Researcher: The site on this putative Fis-like DNA-binding protein from Nevskiaceae mixes acidic, basic and greasy side chains across helices and loops. How does an antibody Fv complement all three?

The target is MDDYFSSLNGHAPAELYEMILGQIEPPLLRATLRYCDHNQSRAAEMLGLNRATLRKKLRQHRITAKPEH

The starting Fv is VH: QVQLVQSGGGVVQPRRSLRLSCAASGFTFSSYLMHWVRQAPGKGLEWVAVINDYGDQTYYADSVKGRFTVSRDNSKNTLYLQMNSLRAEDTSVYYCAREIVLVLSSGYSYYFMDTWGQGTLVTVSS VL: QPVLTQPPSASGSPGQRVTISCSGSSSNGGIYNFNWYQQLPGTAPKLLIYSNSNRASGVPDRFSGSKSGTSASLAISGLQSEDEAVYYCAAIDTNIQTPSVFGGGTKLTVL

Here is the predicted structure of the unmutated complex.
């Protein structure tokens, strides 16, 4: 992040925050699911999200989640 | 220096198959969703297919569903389009394109295609 | 499922301002984010404008985009001969499972 901001030379691309979230969220969600053995309730709790919000993010990023037991 | 270099086009007879390739360089290919878009001669752009970063979810236009298969090999930085049961109306220049996603504070996401390959002509004729 | 309608052609003289419209049908409540792509003769499409009004890298500031409701507009000021191209609008769907829809394209002629 610091290297990226140094390259901007006083300029910022439009919608930088939204663009960075688009790149950060998929690996975060995948890693958290993996850590939680694909338990979405546990992953949502770990992320500080309700389960409905987690499911929405998985759908929007086209991330496949394994079934819960 | 993001690049998408396409290959695999040509002239084929109806009901035959062809596979297109799109080789990526200059970015982490495995982190991006990829699209195929086609353009019939003298016509506009038509979206064909999308594949997610892992390659485990795909989505198709109704005009090609069941006949075309998009796939990727992330170890080779290459996107593919397998086109089966080709028809005359499939004659087009086929483009691959990289998707960029924006995540809004509202919770909605939207996207655009920031980098396109040079295009590959597929001609289906007898 | 939305349909994007563009005029099939537009024209202007060098130095003038031209505006290309893109009208969307309201199929899901009418909130669209629009992209614009430029296709020079014999080349692949190139991203010009994303998210209604943001210029892609390397795009001169004489290109501008705007949105009003379900419609978008691309304006080109200081028209130059190299601006002769086909311009496509695209709408971003609100569900990542449904892809962008393209307009039919507008062929811009520089007189």
């Amino acid at each position: 992040m610091d290297d990226y901001f140094s390259s901007l030379n006083g300029h910022a691309p439009a919608e930088l925050y939204e663009m960075i979230l688009g790149q950060i969220e998929p690996p975060l969600l995948r890693a958290t699911l993996r850590y939680c053995d694909h338990n979405q309730s546990r992953a949502a709790e770990m992320l500080g999200l309700n389960r409905a919000t987690l499911r929405k993010k998985l759908r929007q990023h086209r991330i496949t989640a394994k079934p819960e037991h | 220096q993001v690049q998408l270099v396409q290959s695999g086009g040509g002239v084929v007879q109806p009901r035959r198959s062809l596979r297109l390739s799109c080789a990526a360089s200059g970015f982490t290919f495995s982190s991006y969703l990829m699209h195929w878009v086609r353009q019939a001669p003298g016509k506009g752009l038509e979206w064909v297919a999308v594949i997610n970063d892992y390659g485990d979810q795909t989505y198709y236009a109704d005009s090609v569903k069941g006949r075309f298969t998009v796939s990727r090999d992330n170890s080779k930085n290459t996107l593919y389009l397998q086109m089966n049961s080709l028809r005359a109306e499939d004659t087009s220049v086929y483009y691959c394109a990289r998707e960029i996603v924006l995540v809004l504070s509202s919770g909605y996401s939207y996207y655009f295609m920031d980098t396109w390959g040079q295009g590959t002509l597929v001609t289906v004729s007898s | 499922q939305p349909v994007l309608t563009q005029p099939p052609s537009a024209s202007g003289s060098p130095g003038q301002r031209v505006t290309i419209s893109c009208s969307g049908s309201s199929s899901n409540g009418g909130i669209y984010n629009f992209n614009w792509y430029q296709q020079l003769p014999g080349t692949a499409p190139k991203l010009l404008i994303y998210s209604n009004s943001n210029r892609a890298s390397g795009v001169p500031d004489r290109f501008s985009g705007s949105k009003s409701g379900t419609s978008a507009s691309l304006a080109i000021s200081g028209l130059q001969s190299e601006d002769e191209a086909v311009y496509y609008c695209a709408a971003i769907d609100t569900n990542i499972q449904t892809p962008s829809v393209f307009g039919g394209g507008t062929k811009l002629t520089v007189l």

Modeller: Every structure and binding effect here is computed, not measured. Numbering is sequential along each chain. HC and LC mark the antibody's heavy and light chains; unmarked residues are the target's.

Researcher: The first trial pairs LC p.Tyr50Lys, in the framework, with LC p.Asn54Arg, in CDR-L2. The tyrosine hydrogen-bonds to Ala14's backbone and rests on Met19; the asparagine touches Ala14 and hydrogen-bonds to Glu15. What affinity change is expected?

Modeller: A predicted increase, making this the incumbent. Both new residues form salt bridges with Glu15, and the arginine also reaches Glu18. Positive charge probably suits this acidic patch, though neither mutation can be credited alone.

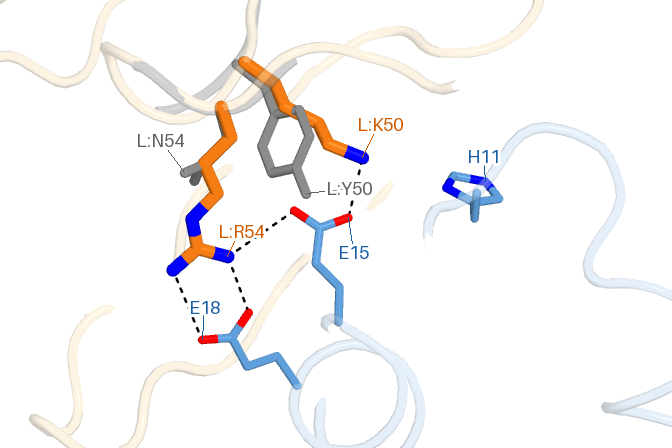
LC p.Tyr50Lys and LC p.Asn54Arg near target Glu15 and Glu18, with old side chains gray, new ones orange and target residues blue. The close-ups each come from a single predicted structure, whose polar contacts are dashed; the text counts only contacts that most of the models share.

Researcher: The CDR-H2 aspartate replaced in HC p.Asp53Leu forms a salt bridge with Arg30. Would the variant hold on more firmly?

Modeller: No, far less firmly, by prediction. No reliable pose emerges. Leucine cannot pair with arginine's charge, so that bridge is probably an anchor.

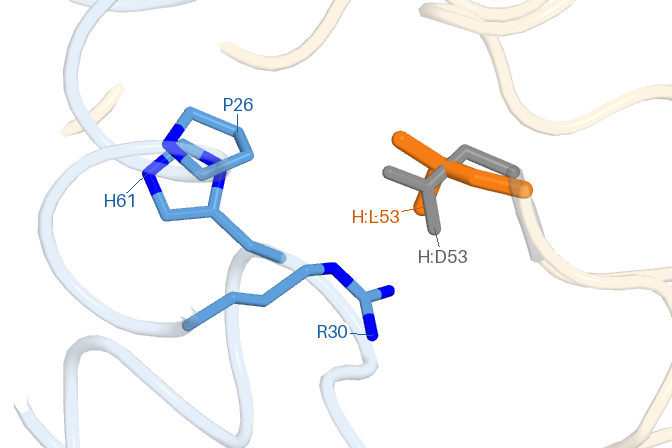
HC p.Asp53Leu overlaid on the earlier pose, near target Pro26, Arg30 and His61.

Researcher: Take HC p.Tyr54Gln with HC p.Val103Gln. The tyrosine lies against Arg30. The valine, in CDR-H3, touches Leu21, Gly22 and Glu25 and shares a backbone hydrogen bond with Glu18. Is recognition compromised?

Modeller: Yes, predicted recognition suffers, and the pose is uncertain. Flexible, polar glutamines may replace these packing surfaces poorly, but their effects cannot be separated.

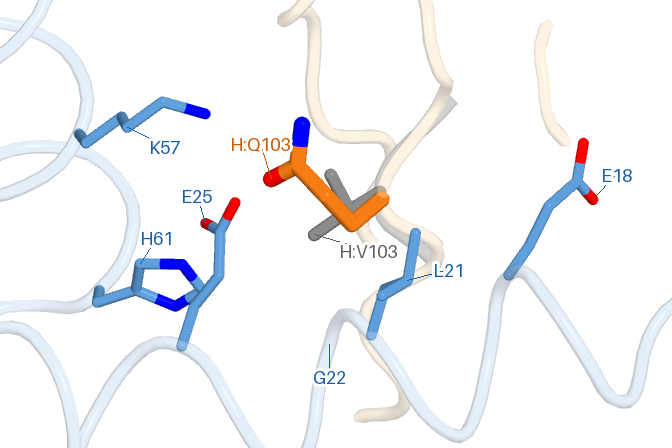
HC p.Val103Gln near target Glu18, Leu21, Gly22 and Glu25.

Researcher: LC p.Thr98Ser alters a CDR-L3 residue that only grazes Arg62. Weaker or stronger than the incumbent?

Modeller: Probably neither; predicted binding is roughly equal, so the incumbent stays. Serine also grazes Arg62, suggesting threonine's methyl matters little. HC Phe27 and HC Arg98 gain contacts with Ser7, without evident benefit.

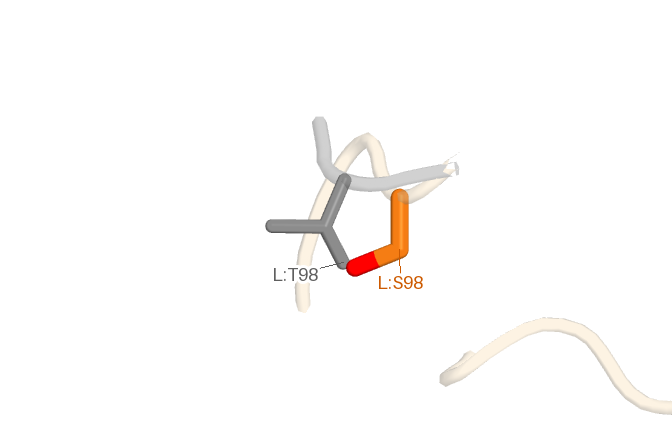
LC p.Thr98Ser, with no target residue close enough to draw.

Researcher: LC p.Asn95Arg replaces a residue that brushes Arg59. It would impair recognition: true?

Modeller: Not true; predicted recognition stays steady, and the incumbent remains. The arginine finds no lasting partner, while LC Gln97 settles against Gln60. This position seems peripheral.

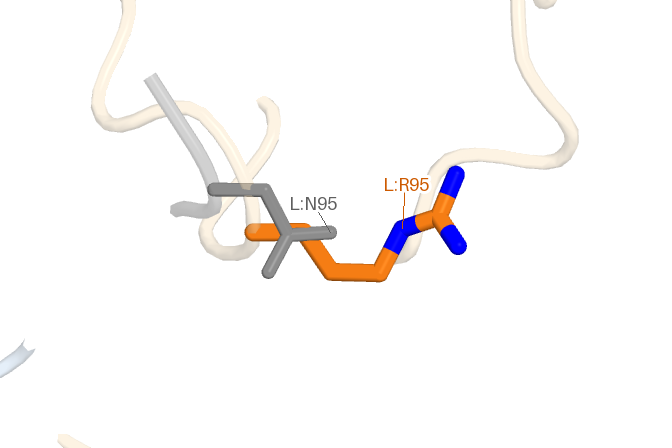
LC p.Asn95Arg, with no target residue close enough to draw.

Researcher: Consider HC p.Asn52Arg with HC p.Tyr111Leu. The asparagine hydrogen-bonds to Arg62's backbone; the tyrosine leans on Gln60 and hydrogen-bonds to its backbone. How should affinity change?

Modeller: A decrease is predicted, with no dependable pose. Leucine lacks the hydroxyl, and arginine brings bulk and like charge toward Arg62. Either could be responsible.

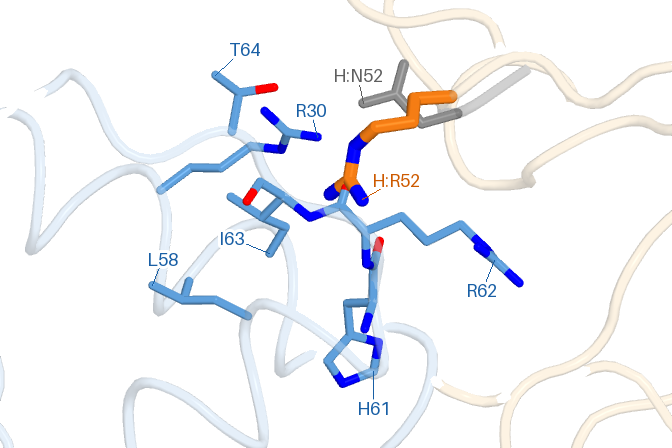
HC p.Asn52Arg overlaid on the earlier pose, near target Arg30, His61 and Arg62.

Researcher: In HC p.Ile100Leu, the original CDR-H3 residue just reaches His11. Would the grip be firmer?

Modeller: No, the modelled grip is looser. Leucine skims Met19 instead. Such faint contacts don't explain the loss; the altered branching might affect loop shape.

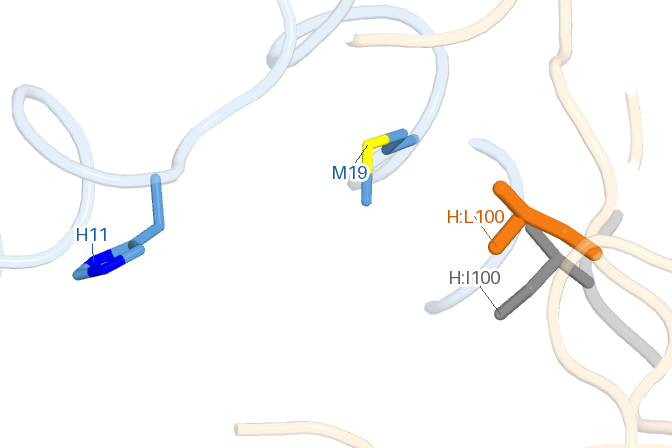
HC p.Ile100Leu near target His11 and Met19.

Researcher: HC p.Leu33Lys replaces a CDR-H1 leucine resting against Arg62. Does that compromise recognition?

Modeller: Yes, in the prediction. Lysine packs against His61 but puts positive charge near Arg62, a likely repulsion. LC Ser57 also loses its packing with His11.

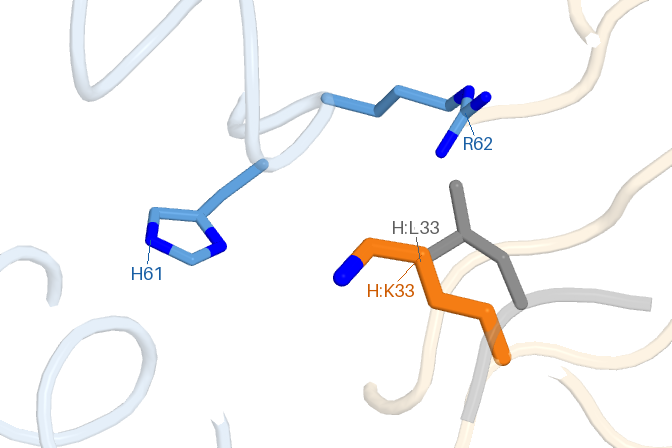
HC p.Leu33Lys near target His61 and Arg62.

Researcher: What about HC p.Tyr54Trp with HC p.Val103Tyr? Again the tyrosine covers Arg30, and the valine meets Glu18, Leu21, Gly22 and Glu25. Weaker or stronger?

Modeller: Much weaker, the prediction says, and no convincing pose appears. Both replacements are bulkier, so crowding is plausible at either position.

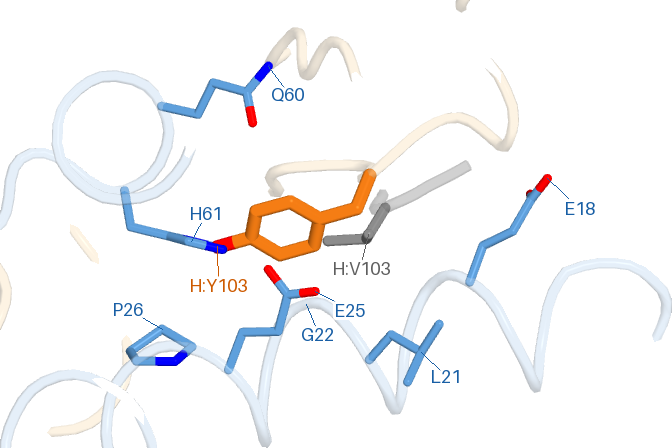
HC p.Val103Tyr overlaid on the earlier pose, near target Leu21, Gly22 and Glu25.

Researcher: HC p.Gln57Glu changes a CDR-H2 residue that touches Arg62 and Thr64 and hydrogen-bonds to the latter. True or false: recognition would be impaired?

Modeller: False; computed recognition holds steady, leaving the incumbent in place. Glutamate keeps the Thr64 bond and packing, which may suffice, but forms no salt bridge with Arg62.

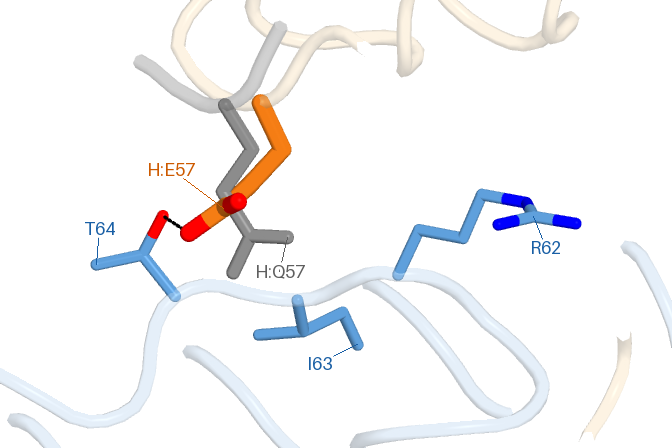
HC p.Gln57Glu near target Arg62, Ile63 and Thr64.

Researcher: The CDR-H3 tyrosine in HC p.Tyr108Asp makes only glancing contact with Lys56 and Gln60. What is the expected affinity change?

Modeller: A predicted increase, and the mutation joins the incumbent. Aspartate forms a salt bridge with Lys56, apparently turning an underused position into a charge pair.

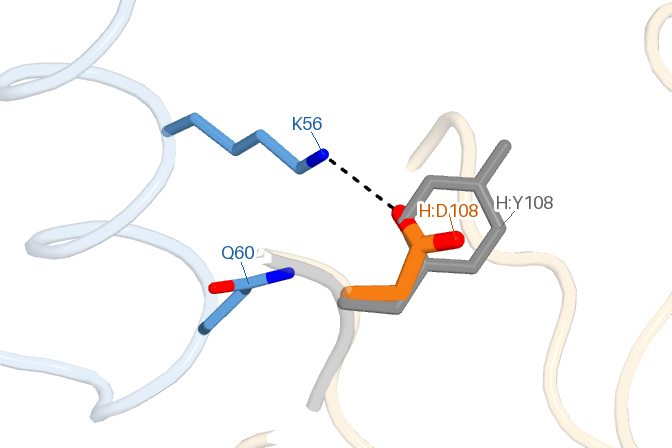
HC p.Tyr108Asp near target Lys56 and Gln60.

Researcher: LC p.Thr98Pro returns to the threonine that grazes Arg62. Would this variant hold more firmly?

Modeller: Yes, far more firmly in the model, so it is carried forward. Proline itself makes no persistent target contact. Elsewhere, hydrogen bonds appear from HC Gln57 to Arg62's backbone, HC Tyr59 to Arg62, and HC Gly107's backbone to Gln60, while HC Tyr111 stops packing against Gln60. Since serine changed little, proline's rigidity may be shaping CDR-L3 and helping neighbouring loops settle.

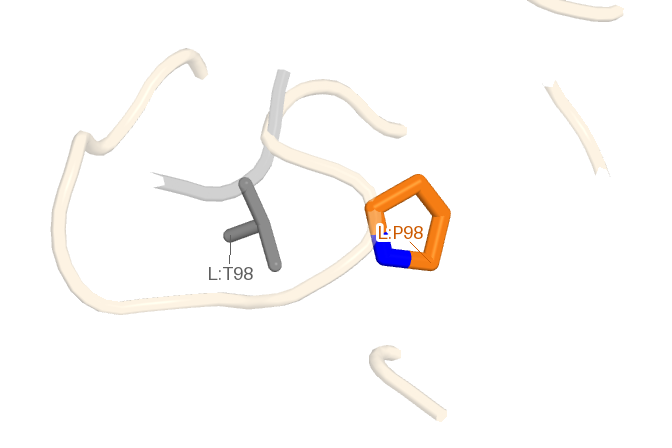
LC p.Thr98Pro, with no target residue close enough to draw.

Researcher: Take HC p.Gln57Val with HC p.Tyr59Arg. Both original residues now pack against and hydrogen-bond to Arg62, and the glutamine also bonds to Thr64. Is recognition compromised?

Modeller: Yes, severely, by prediction. Valine only skims Arg62 and Thr64, arginine has no stable contact, and HC Asp56 loses its Thr64 bond. HC Ser109 and HC Tyr111 gain packing with Gln60, but that apparently cannot replace the polar network.

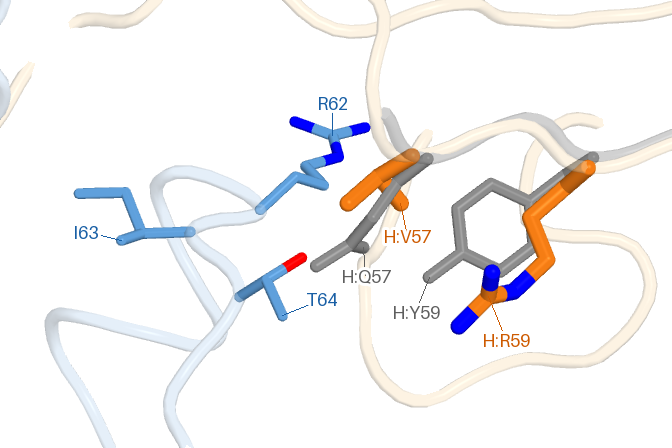
HC p.Gln57Val and HC p.Tyr59Arg near target Arg62, Ile63 and Thr64.

Researcher: HC p.Ser109Gln comes with LC p.Asn95Arg. The serine lightly touches Gln60, and the asparagine Arg59. Weaker or stronger than the incumbent?

Modeller: Weaker, most likely, going by the model. Glutamine packs against Gln60 and His61 and hydrogen-bonds to His61, while arginine brushes Arg59. However, the bonds from HC Gln57 to Arg62 and HC Gly107 to Gln60 disappear. The arginine was neutral in an earlier background, so glutamine is the likelier cause, perhaps by shifting its loop.

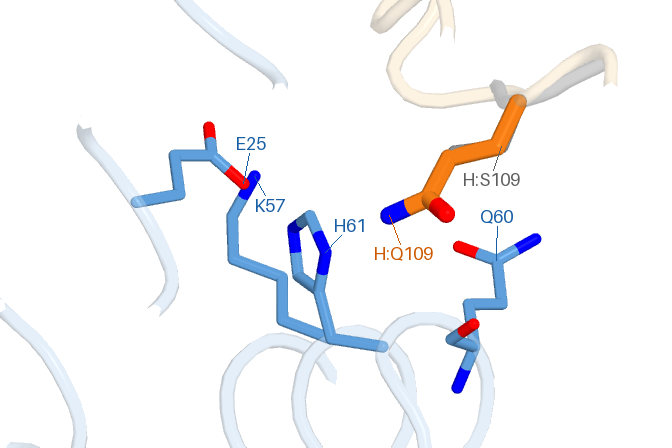
HC p.Ser109Gln near target Gln60 and His61.

Researcher: HC p.Gln57Val alone removes the amide bonded to Thr64 and Arg62's backbone. It would impair recognition: true?

Modeller: True, predicted recognition is impaired. Valine touches both residues, but its side chain cannot hydrogen-bond. HC Asp56 and HC Tyr59 lose their bonds too, though HC Ser109 gains one to Gln60. With glutamate tolerated earlier, polarity seems to matter here. The paired variant fared worse still, suggesting HC p.Tyr59Arg added harm, perhaps by repelling Arg62.

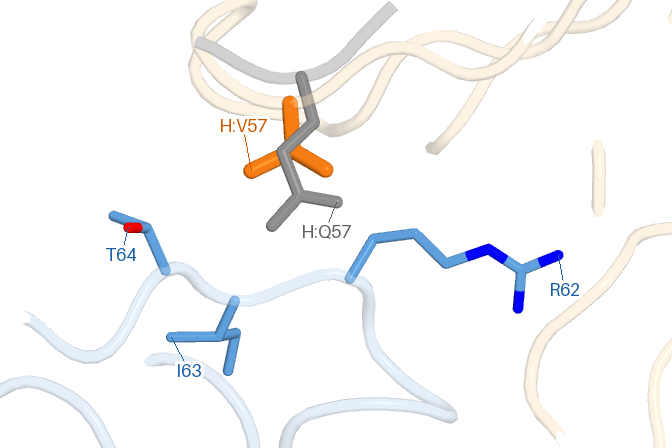
HC p.Gln57Val near target Arg62, Ile63 and Thr64.

Researcher: HC p.Val103His replaces the valine that sits against Leu21 and Glu25 and bonds backbone to backbone with Glu18. What affinity change is expected?

Modeller: A large predicted decrease. Histidine keeps the backbone bond and Leu21 contact but trades Glu25 for His61. New hydrogen bonds from HC Ser109 to Gln60 and HC Thr115 to Asn9 don't compensate. Every larger, more polar replacement here lost ground, suggesting a snug spot suited to valine, though only this trial isolates the position.

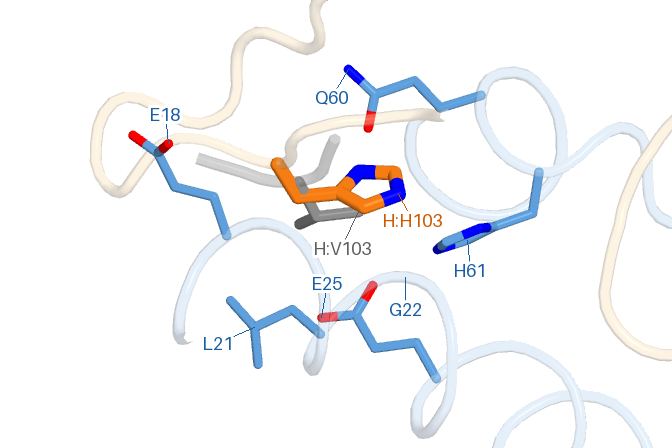
HC p.Val103His near target Glu18, Leu21, Glu25 and His61.

Researcher: Which design is best overall?

Modeller: The one carrying LC p.Tyr50Lys, LC p.Asn54Arg, LC p.Thr98Pro and HC p.Tyr108Asp. It is predicted to bind far better than the start, with moderate confidence in its interface.

Its sequence is VH: QVQLVQSGGGVVQPRRSLRLSCAASGFTFSSYLMHWVRQAPGKGLEWVAVINDYGDQTYYADSVKGRFTVSRDNSKNTLYLQMNSLRAEDTSVYYCAREIVLVLSSGDSYYFMDTWGQGTLVTVSS VL: QPVLTQPPSASGSPGQRVTISCSGSSSNGGIYNFNWYQQLPGTAPKLLIKSNSRRASGVPDRFSGSKSGTSASLAISGLQSEDEAVYYCAAIDTNIQPPSVFGGGTKLTVL

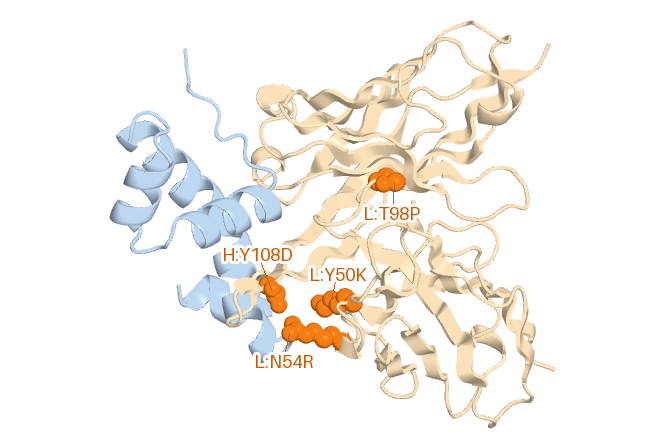
The whole final complex, target pale blue and binder pale orange, with side chains that differ from the start as orange spheres.

Researcher: So what does this target want from a binder?

Modeller: The predictions favor matching charge patch by patch: basic residues at LC 50 and 54 facing Glu15 and Glu18, and aspartates at HC 53 and 108 facing Arg30 and Lys56. They favor compact, nonpolar HC Val103 against Leu21, flanked by leucines, and HC Tyr54 over Arg30. Around Arg62 and Thr64, they favor HC Leu33 for packing and hydrogen-bonding side chains at HC 52, 56, 57 and 59, helped indirectly by LC Pro98.

They argue against positive charge on heavy-chain residues beside Arg62, nonpolar replacements at HC 53 or 57, bulk at HC 103, leucine at HC 100, and new contacts that cost established hydrogen bonds.